# Changing a minibinder against UPF0254 protein MmarC5_0742

The target is UPF0254 protein MmarC5_0742 from Methanococcus maripaludis.

Target sequence: MISVATAECFTHGKIGIKIHKMACGYRELEKDPNYGIINGNVFVMASMFLPSKKGIESILNVKLPEPDYVFKYSKAYTQENDILVAKMVANALKNKLKCNIAISSTAGVGKGAVCILTDNNEYVFTSDVYGDLIKGENILKRQTNGLNKSFDTFVEILKKEYGLK

Starting binder: GKRRKRVEDLSNEDFNEAARLLSEFGRRAGELAAIGSDAAERAIEELAASAVAEMRERFGLPDFTEYDLFEYADIVNN

Structure prediction before any mutation:
């Protein structure tokens, strides 16, 4: 069985929760075309919402770069640094929990970044929605897109890398 | 196959309006669920059917389901 863990900022832990519901066989999801790919093949070790630099660093034993933006007590990064941070967090998560697949998400100013790290490959991508945490623009739309795009990508990785149908 | 049209595929204006509808549904459904009576359960069912119809007809999401309604209400409110 493939173990999964997530450390999410802008997607609020919901990527891992969505995977978990199918992995556990929630009855209302039985008709979802992805149900049979996930149910019986995957389990979620942890789904974490880690919105702060201090929280991420303390839990995952990682040192993140200084934020590009000061927004009260929130960390926020540019597009380039969101990509870097997503990779750093996914790697730290996988090392800490020894899961087969680690997923991270973060978004400041830009499209954000998601990293899905498997035993053999590192997949890095963005949402399709430009948002700005500092100005408060498109935050919810970016979160919603990021969640669903990440789930779709996770399913494609299961099919391609693990041969699941 | 082609991916179904989703709420986040709407224009920014339509997304914001849909998000308001989804948020209000979640709030009202939560208040009814806290009551816990059979009448409250029926009211939730009626409210959900109305919201699904509005998402389909007003926002052009013909494949939108009751499950989607609860999922998106959770997303927009949490």
């Amino acid at each position: 069985m493939i173990s999964v863990a997530t450390a999410e900022c802008f997607t609020h832990g919901k990527i891992g929760i969505k995977i978990h519901k199918m992995a556990c066989g929630y009855r209302e999801l039985e008709k979802d075309p992805n149900y049979g790919i996930i149910n019986g093949n995957v389990f979620v070790m942890a789904s974490m919402f880690l919105p702060s630099k201090k929280g991420i660093e303390s839990i995952l034993n990682v040192k993140l770069p200084e934020p590009d933006y000061v927004f009260k007590y929130s960390k926020a990064y540019t597009q380039e640094n969101d990509i870097l941070v997503a990779k750093m967090v996914a790697n730290a998560l996988k090392n800490k929990l020894k899961c087969n697949i680690a997923i991270s998400s973060t978004a400041g100013v830009g499209k954000g970044a998601v990293c899905i790290l498997t035993d053999n490959n590192e997949y890095v991508f963005t949402s399709d929605v430009y948002g700005d945490l500092i100005k408060g623009e498109n935050i919810l739309k970016r979160q919603t897109n990021g969640l669903n795009k990440s789930f779709d990508t996770f399913v494609e990785i299961l099919k391609k890398e693990y041969g699941l149908k | 196959g082609k991916r179904r049209k989703r709420v986040e595929d709407l224009s920014n204006e339509d997304f914001n309006e849909a998000a308001r509808l989804l948020s209000e549904f979640g709030r009202r459904a939560g208040e009814l669920a806290a009551i816990g009576s059979d009448a409250a359960e029926r009211a939730i069912e009626e409210l959900a059917a109305s919201a699904v119809a509005e998402m389909r007809e007003r926002f052009g999401l013909p494949d939108f389901t009751e499950y989607d309604l609860f999922e998106y209400a959770d997303i927009v409110n949490n």

The structures and outcomes here are computed, not measured: they are predictions of binding based on how a model rates the interface.

## The binder's first helix

Step 1 makes two changes to the binder, p.Asn12Gln and p.Val76Ile. Asn12, in the first helix, hydrogen bonds to target Lys141, while Val76, in the third, rests against target Leu140. The pair scores far below the starting design. The binder no longer has a reliable placement, so there are no new contacts to read. Each change adds only a carbon, which suggests that at least one site has little room to spare.

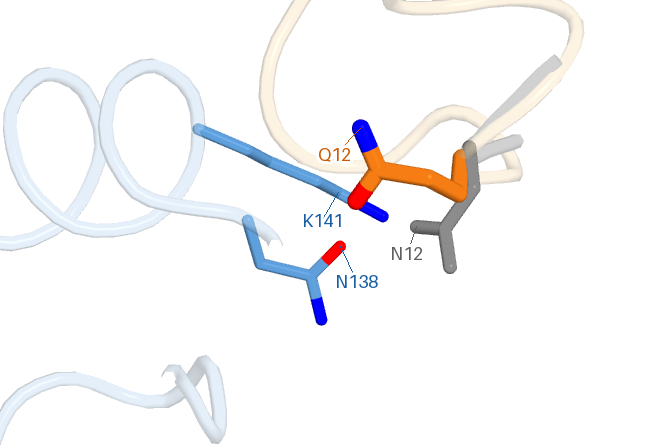
The site of p.Asn12Gln, with the old side chain in gray, the new one in orange, and target Asn138 and Lys141 in blue. Here and below, any dashes link polar atoms that lie close in one sampled model; the text goes by what most predictions agree on, which may be fewer bonds.

Step 2 returns to the starting design for p.Phe15Trp, enlarging a ring that lies against target Leu140 and Lys141. This design is predicted to bind worse. Trp15 keeps both partners, but distant contacts shift: binder Tyr67 trades target Glu28 for Lys18 and Lys21, binder Ile75 leaves target Leu147, and binder Asn78 loses its bond to target His12. The bulkier ring may alter how the whole binder sits.

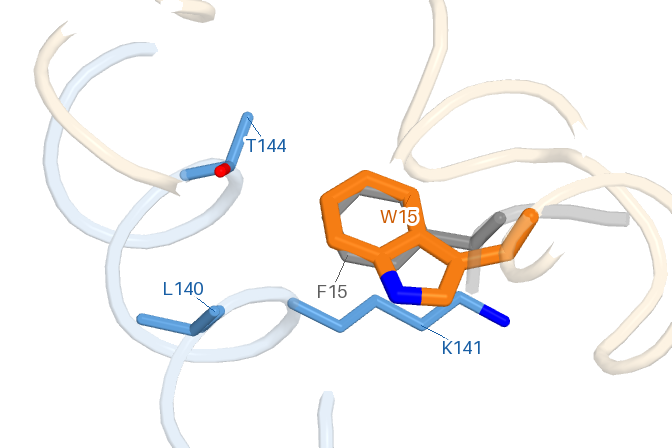
The change p.Phe15Trp beside target Leu140, Lys141 and Thr144.

## The binder's C-terminal end

In step 3, p.Asn78Ile replaces the binder's terminal residue, which makes a backbone hydrogen bond with target His12. The change is predicted to be severely damaging, and the modelled complex is too uncertain to interpret. A branched, nonpolar side chain may suit this chain end poorly, although a backbone contact alone does not explain so large an effect.

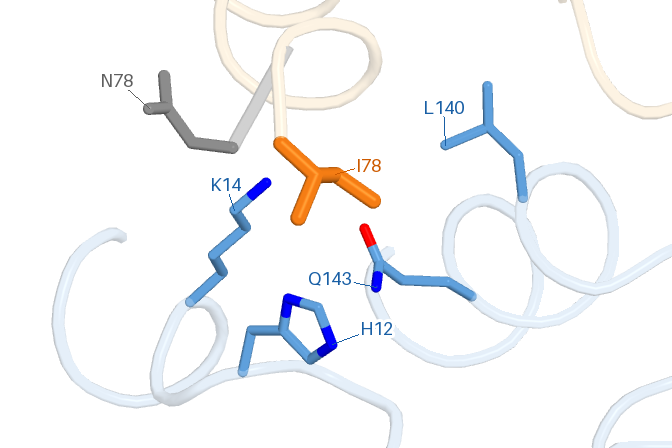
The change p.Asn78Ile with target His12, Lys14, Leu140 and Gln143.

Step 4 combines p.Asp74Glu and p.Ile75Leu in the third helix. Asp74 only grazes target Lys14, while Ile75 makes a backbone hydrogen bond to that lysine and leans on target Leu147. The result scores below the starting design. The longer Glu74 reaches a salt bridge with target Lys21, and Leu75 keeps the old contacts while also packing against target Lys14. These apparent gains do not account for the decline, and neither change can be blamed separately.

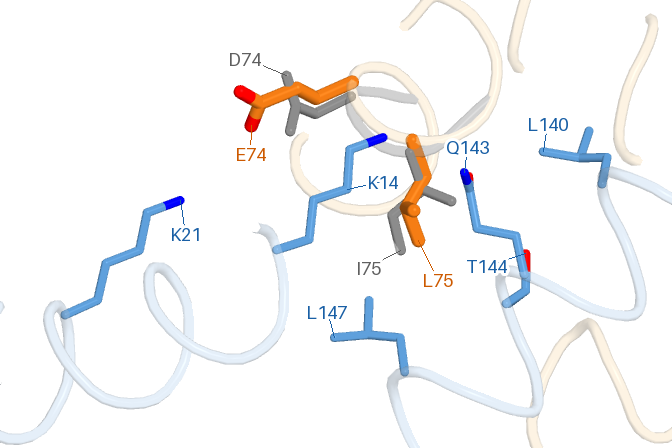
The changes p.Asp74Glu and p.Ile75Leu among target residues including Lys14, Lys21 and Leu147.

## The binder's N-terminal loop and the helices beside it

Step 5, p.Glu8Asp, shortens a loop residue that lies across target Thr144 and Asn145 and hydrogen bonds to target Asn148. It is predicted to be advantageous, and this becomes the best design so far. Asp8 retains those contacts and adds a hydrogen bond to target Asn145. Binder Phe15 now also touches target Thr144, and binder Ile75 packs against target Lys14 and Gln143. The shorter acid probably allows a closer fit while preserving the charge.

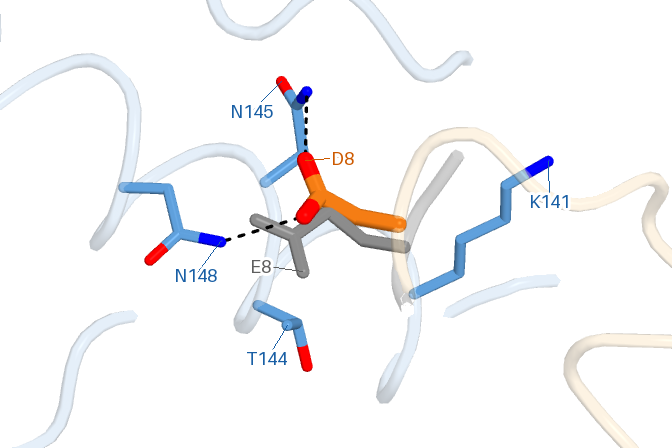
The change p.Glu8Asp facing target Lys141, Thr144, Asn145 and Asn148.

Step 6 introduces p.Arg6Lys and p.Ser11Glu in the same loop. Arg6 lies against target Asn148 and forms a salt bridge with target Asp152, whereas Ser11 hardly reaches target Lys141. Predicted binding is far worse than for the best design so far. Yet Lys6 keeps the arginine's contacts, and Glu11 stays as marginal as the serine. Lysine lacks arginine's broad hydrogen-bonding head, but the contacts explain neither the loss nor which change causes it.

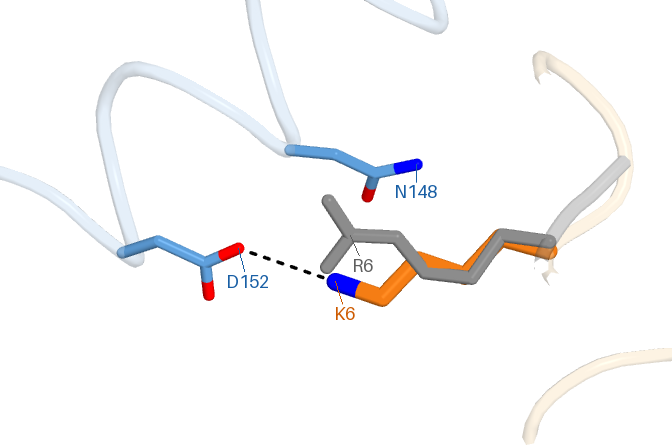
The change p.Arg6Lys next to target Asn148 and Asp152.

Step 7 pairs p.Ala19Val with p.Ile75Leu. Ala19, in the first helix, just brushes target Leu140, and Ile75 sits against target Lys14, Gln143 and Leu147. Together they score below the best design so far. Both new side chains meet target Leu140, and Leu75 gives up target Leu147. Binder Val76, Phe15 and Asn78 lose their contacts with target Leu140, Thr144 and His12, respectively. Crowding around target Leu140 is a plausible cause.

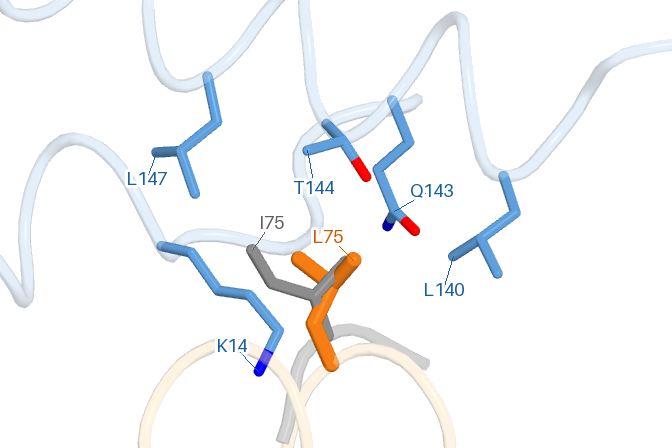
The change p.Ile75Leu amid target Lys14, Leu140, Gln143, Thr144 and Leu147.

Step 8 applies p.Asp8Glu and p.Glu71Tyr. Asp8 hydrogen bonds to target Asn145 and Asn148, and Glu71, in the third helix, forms a salt bridge with target Lys18. The design scores slightly above the best so far, and both changes are carried forward. Glu8 loses the hydrogen bond to target Asn145. Tyr71 hydrogen bonds to target Lys18 and Asn148 and lies against target Lys18 and Leu147.

With Glu8 restored, Tyr71 is the only difference from the starting design, so the predicted gain over the start belongs to it. Its ring and hydroxyl probably help by spanning two helical stretches of the target.

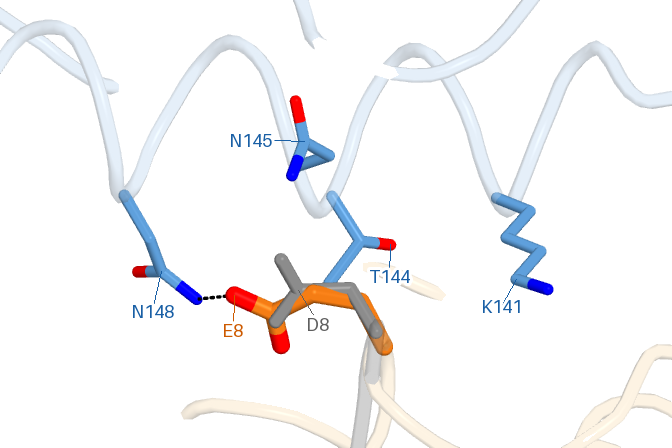
The change p.Asp8Glu alongside target Lys141, Thr144, Asn145 and Asn148.

## Aromatic and aliphatic contacts

Step 9, p.Phe15Tyr, adds a hydroxyl to the ring that rests on target Leu140 and Lys141. The binder is predicted to bind worse than the best design so far. Tyr15 makes new hydrogen bonds to target Thr144 and the backbone of target Leu140, but binder Val76 loses touch with that leucine. The new bonds may not repay the lost packing and the cost of taking a hydroxyl out of water.

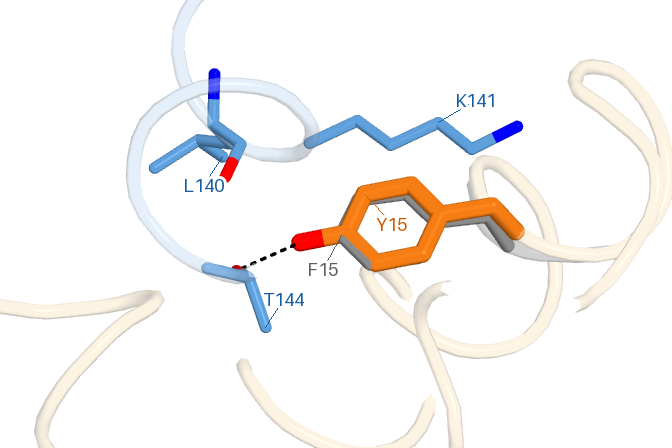
The change p.Phe15Tyr near target Leu140, Lys141 and Thr144.

In step 10, p.Tyr67Lys replaces a third-helix ring that lies over target Glu28 and Leu29. The change is predicted to be damaging. Lys67 hydrogen bonds to the backbone of target Glu28 but forms no salt bridge with it, and the ring's packing is gone. Among other shifts, binder Asp74 loses a salt bridge with target Lys14. This patch seems to favor a broad surface over a complementary charge.

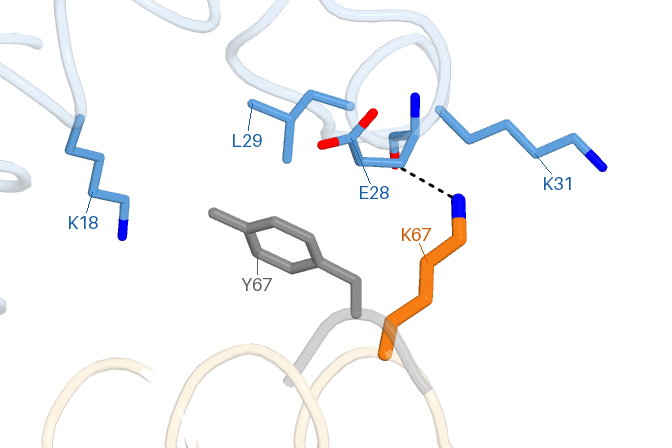
The change p.Tyr67Lys with target Lys18, Glu28, Leu29 and Lys31.

Step 11 makes p.Ile75Leu alone, at a point where Ile75 touches target Thr144 and Leu147. This design is predicted to bind slightly better and becomes the best so far. Leu75 stays on target Leu147 and makes a backbone hydrogen bond to target Lys14, while binder Tyr67 gains target Lys31 and Asp32. Some contacts disappear, including those of binder Asp74 with target Lys14 and binder Asn78 with target His12.

Leucine generally suits a helix better than isoleucine, which may contribute. The declines in steps 4 and 7 could come from the accompanying changes, or leucine may help only once binder Tyr71 is present.

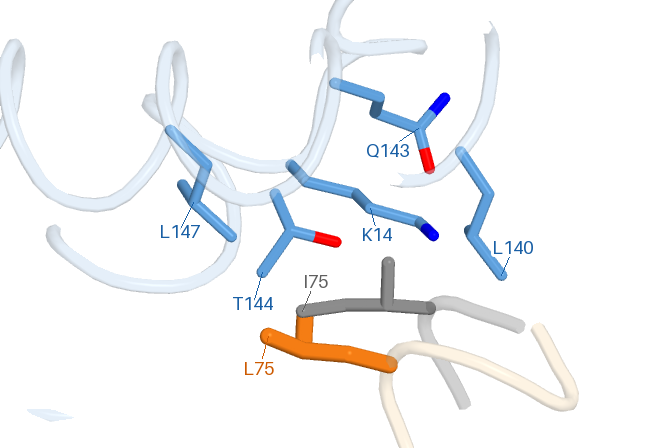
The change p.Ile75Leu surrounded by target Lys14, Leu140, Gln143, Thr144 and Leu147.

## Polar contacts with target Lys141 and Asn148

Step 12 joins p.Asn12Leu to p.Phe15Tyr. Asn12 hydrogen bonds to target Lys141, and Phe15 lies against that lysine and target Leu140. The combination scores far below the best design so far and yields no trustworthy arrangement of the complex. Tyr15 alone is less damaging in step 9, so removing the polar side chain at binder position 12 probably adds to the harm, though the two backgrounds differ.

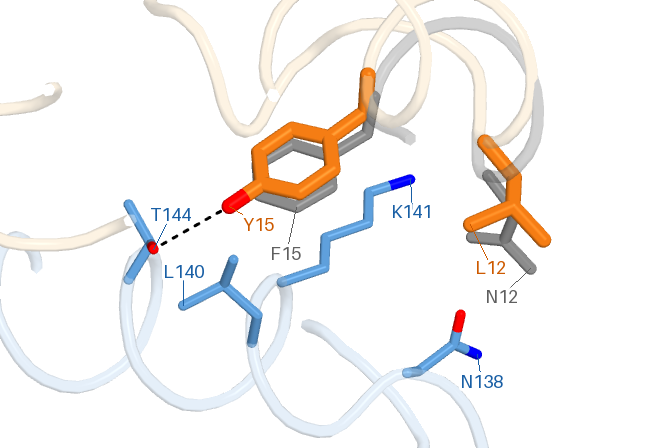
The changes p.Asn12Leu and p.Phe15Tyr by target Asn138, Leu140, Lys141 and Thr144.

Step 13, p.Glu8Ser, trims the loop residue that covers target Thr144 and Asn145 and bonds to target Asn148. It is predicted to be highly damaging, leaving the binder's position unresolved. Serine gives up both reach and negative charge, and either loss could be responsible.

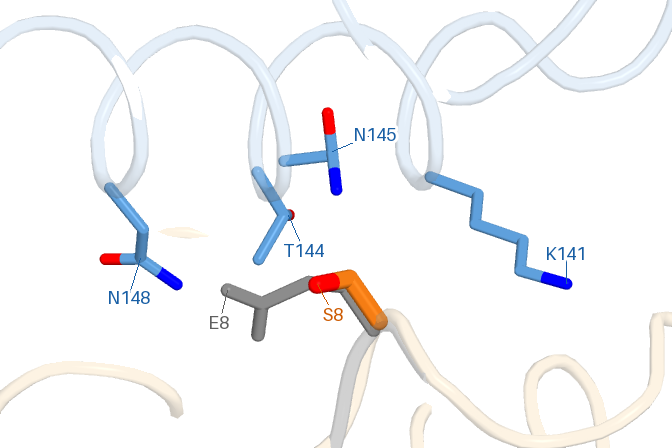
The change p.Glu8Ser opposite target Lys141, Thr144, Asn145 and Asn148.

Step 14 makes p.Asn12Asp and p.Ser50Ala. Asn12 has its hydrogen bond to target Lys141, while Ser50, in the second helix, has no lasting contact with the target. Predicted binding is worse than for the best design so far. Asp12 forms a salt bridge with target Lys141, Ala50 remains uninvolved, and binder Tyr67 loses target Lys31 and Asp32. Location makes Asp12 the likelier cause, but this pair cannot establish that.

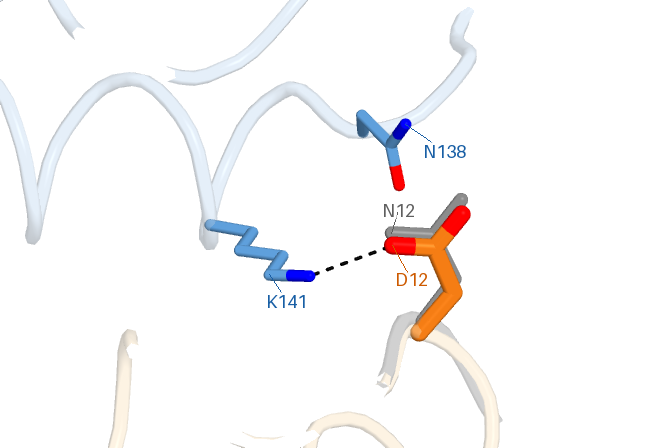
The change p.Asn12Asp beside target Asn138 and Lys141.

Step 15 makes p.Asn12Asp by itself, again replacing the amide that bonds to target Lys141. It too scores below the best design so far, so the aspartate is enough to cause a decline. Asp12 gains a salt bridge with target Lys141 and a hydrogen bond to target Asn138, and nothing is lost elsewhere. The contacts leave the result unexplained, although a charged group may cost more to strip of water than a neutral amide.

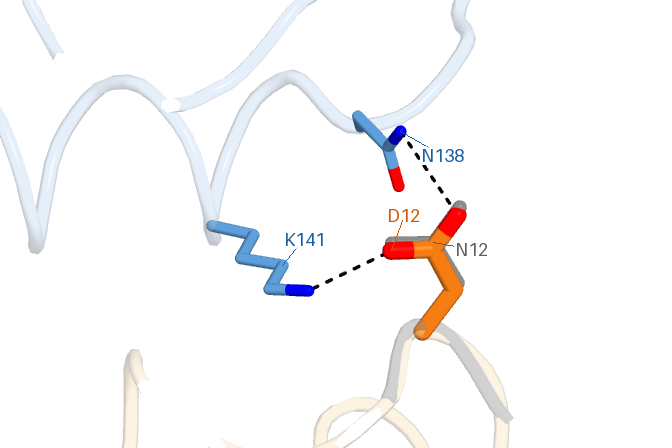
The site of p.Asn12Asp with target Asn138 and Lys141.

In step 16, p.Glu8Asn puts an amide in place of the acid that contacts target Thr144, Asn145 and Asn148. The design is predicted to bind far worse, with no dependable bound structure. Asparagine is about the size of aspartate, which scores well here in step 5, so shortness alone is an unlikely reason. Negative charge appears to matter at binder position 8, even though neither acid shows a salt bridge.

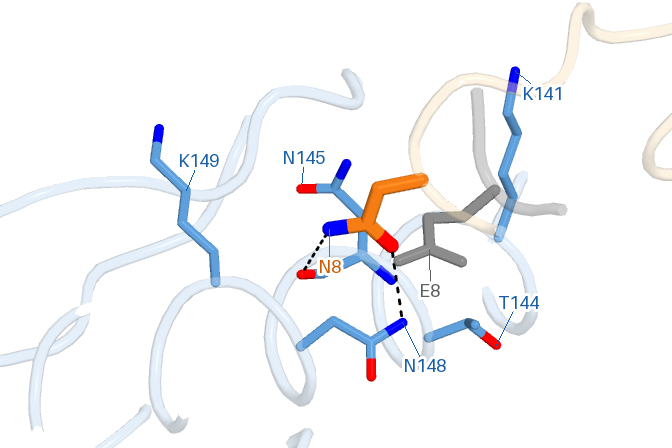
The change p.Glu8Asn among target Lys141, Thr144, Asn145, Asn148 and Lys149.

## The interface as a whole

The best design overall comes from step 11 and differs from the start by p.Glu71Tyr and p.Ile75Leu. It is predicted to bind far better than the starting design, and its interface is modelled with confidence.

Final binder: GKRRKRVEDLSNEDFNEAARLLSEFGRRAGELAAIGSDAAERAIEELAASAVAEMRERFGLPDFTEYDLFYYADLVNN

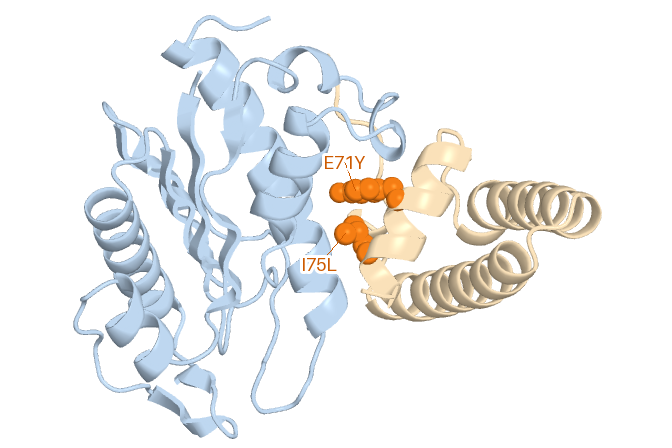
The whole final complex, with the target in pale blue, the binder in pale orange, and the side chains from p.Glu71Tyr and p.Ile75Leu as orange spheres.

The predictions favor a binder that covers the target's helical stretch from Leu140 to Asp152 and reaches across to target Lys14, Lys18 and Leu29. On the binder's polar side, they favor an acid at position 8, facing target Thr144, Asn145 and Asn148, and asparagine at position 12, facing target Lys141. The backbone of binder Leu10 also bonds to that lysine. Binder Arg6 pairs with target Asp152 and is prudent to retain, though it is never changed alone.

For packing, the favored binder residues are phenylalanine at 15 against target Leu140 and Lys141, tyrosine at 67 over target Leu29, and tyrosine at 71 linking target Lys18 to Asn148. With that tyrosine present, leucine at 75 has a slight edge against target Leu147. Binder Tyr72, which is never varied, contacts target Thr144 and Asn148, and binder Val76 completes the packing on target Leu140.

The predictions argue against serine or asparagine at binder position 8, aspartate at 12, a larger ring at 15, lysine at 67 and isoleucine at 78. They also suggest caution with extra bulk around target Leu140. An added hydrogen bond or salt bridge is not enough by itself, since several designs gain one and are still predicted to bind worse.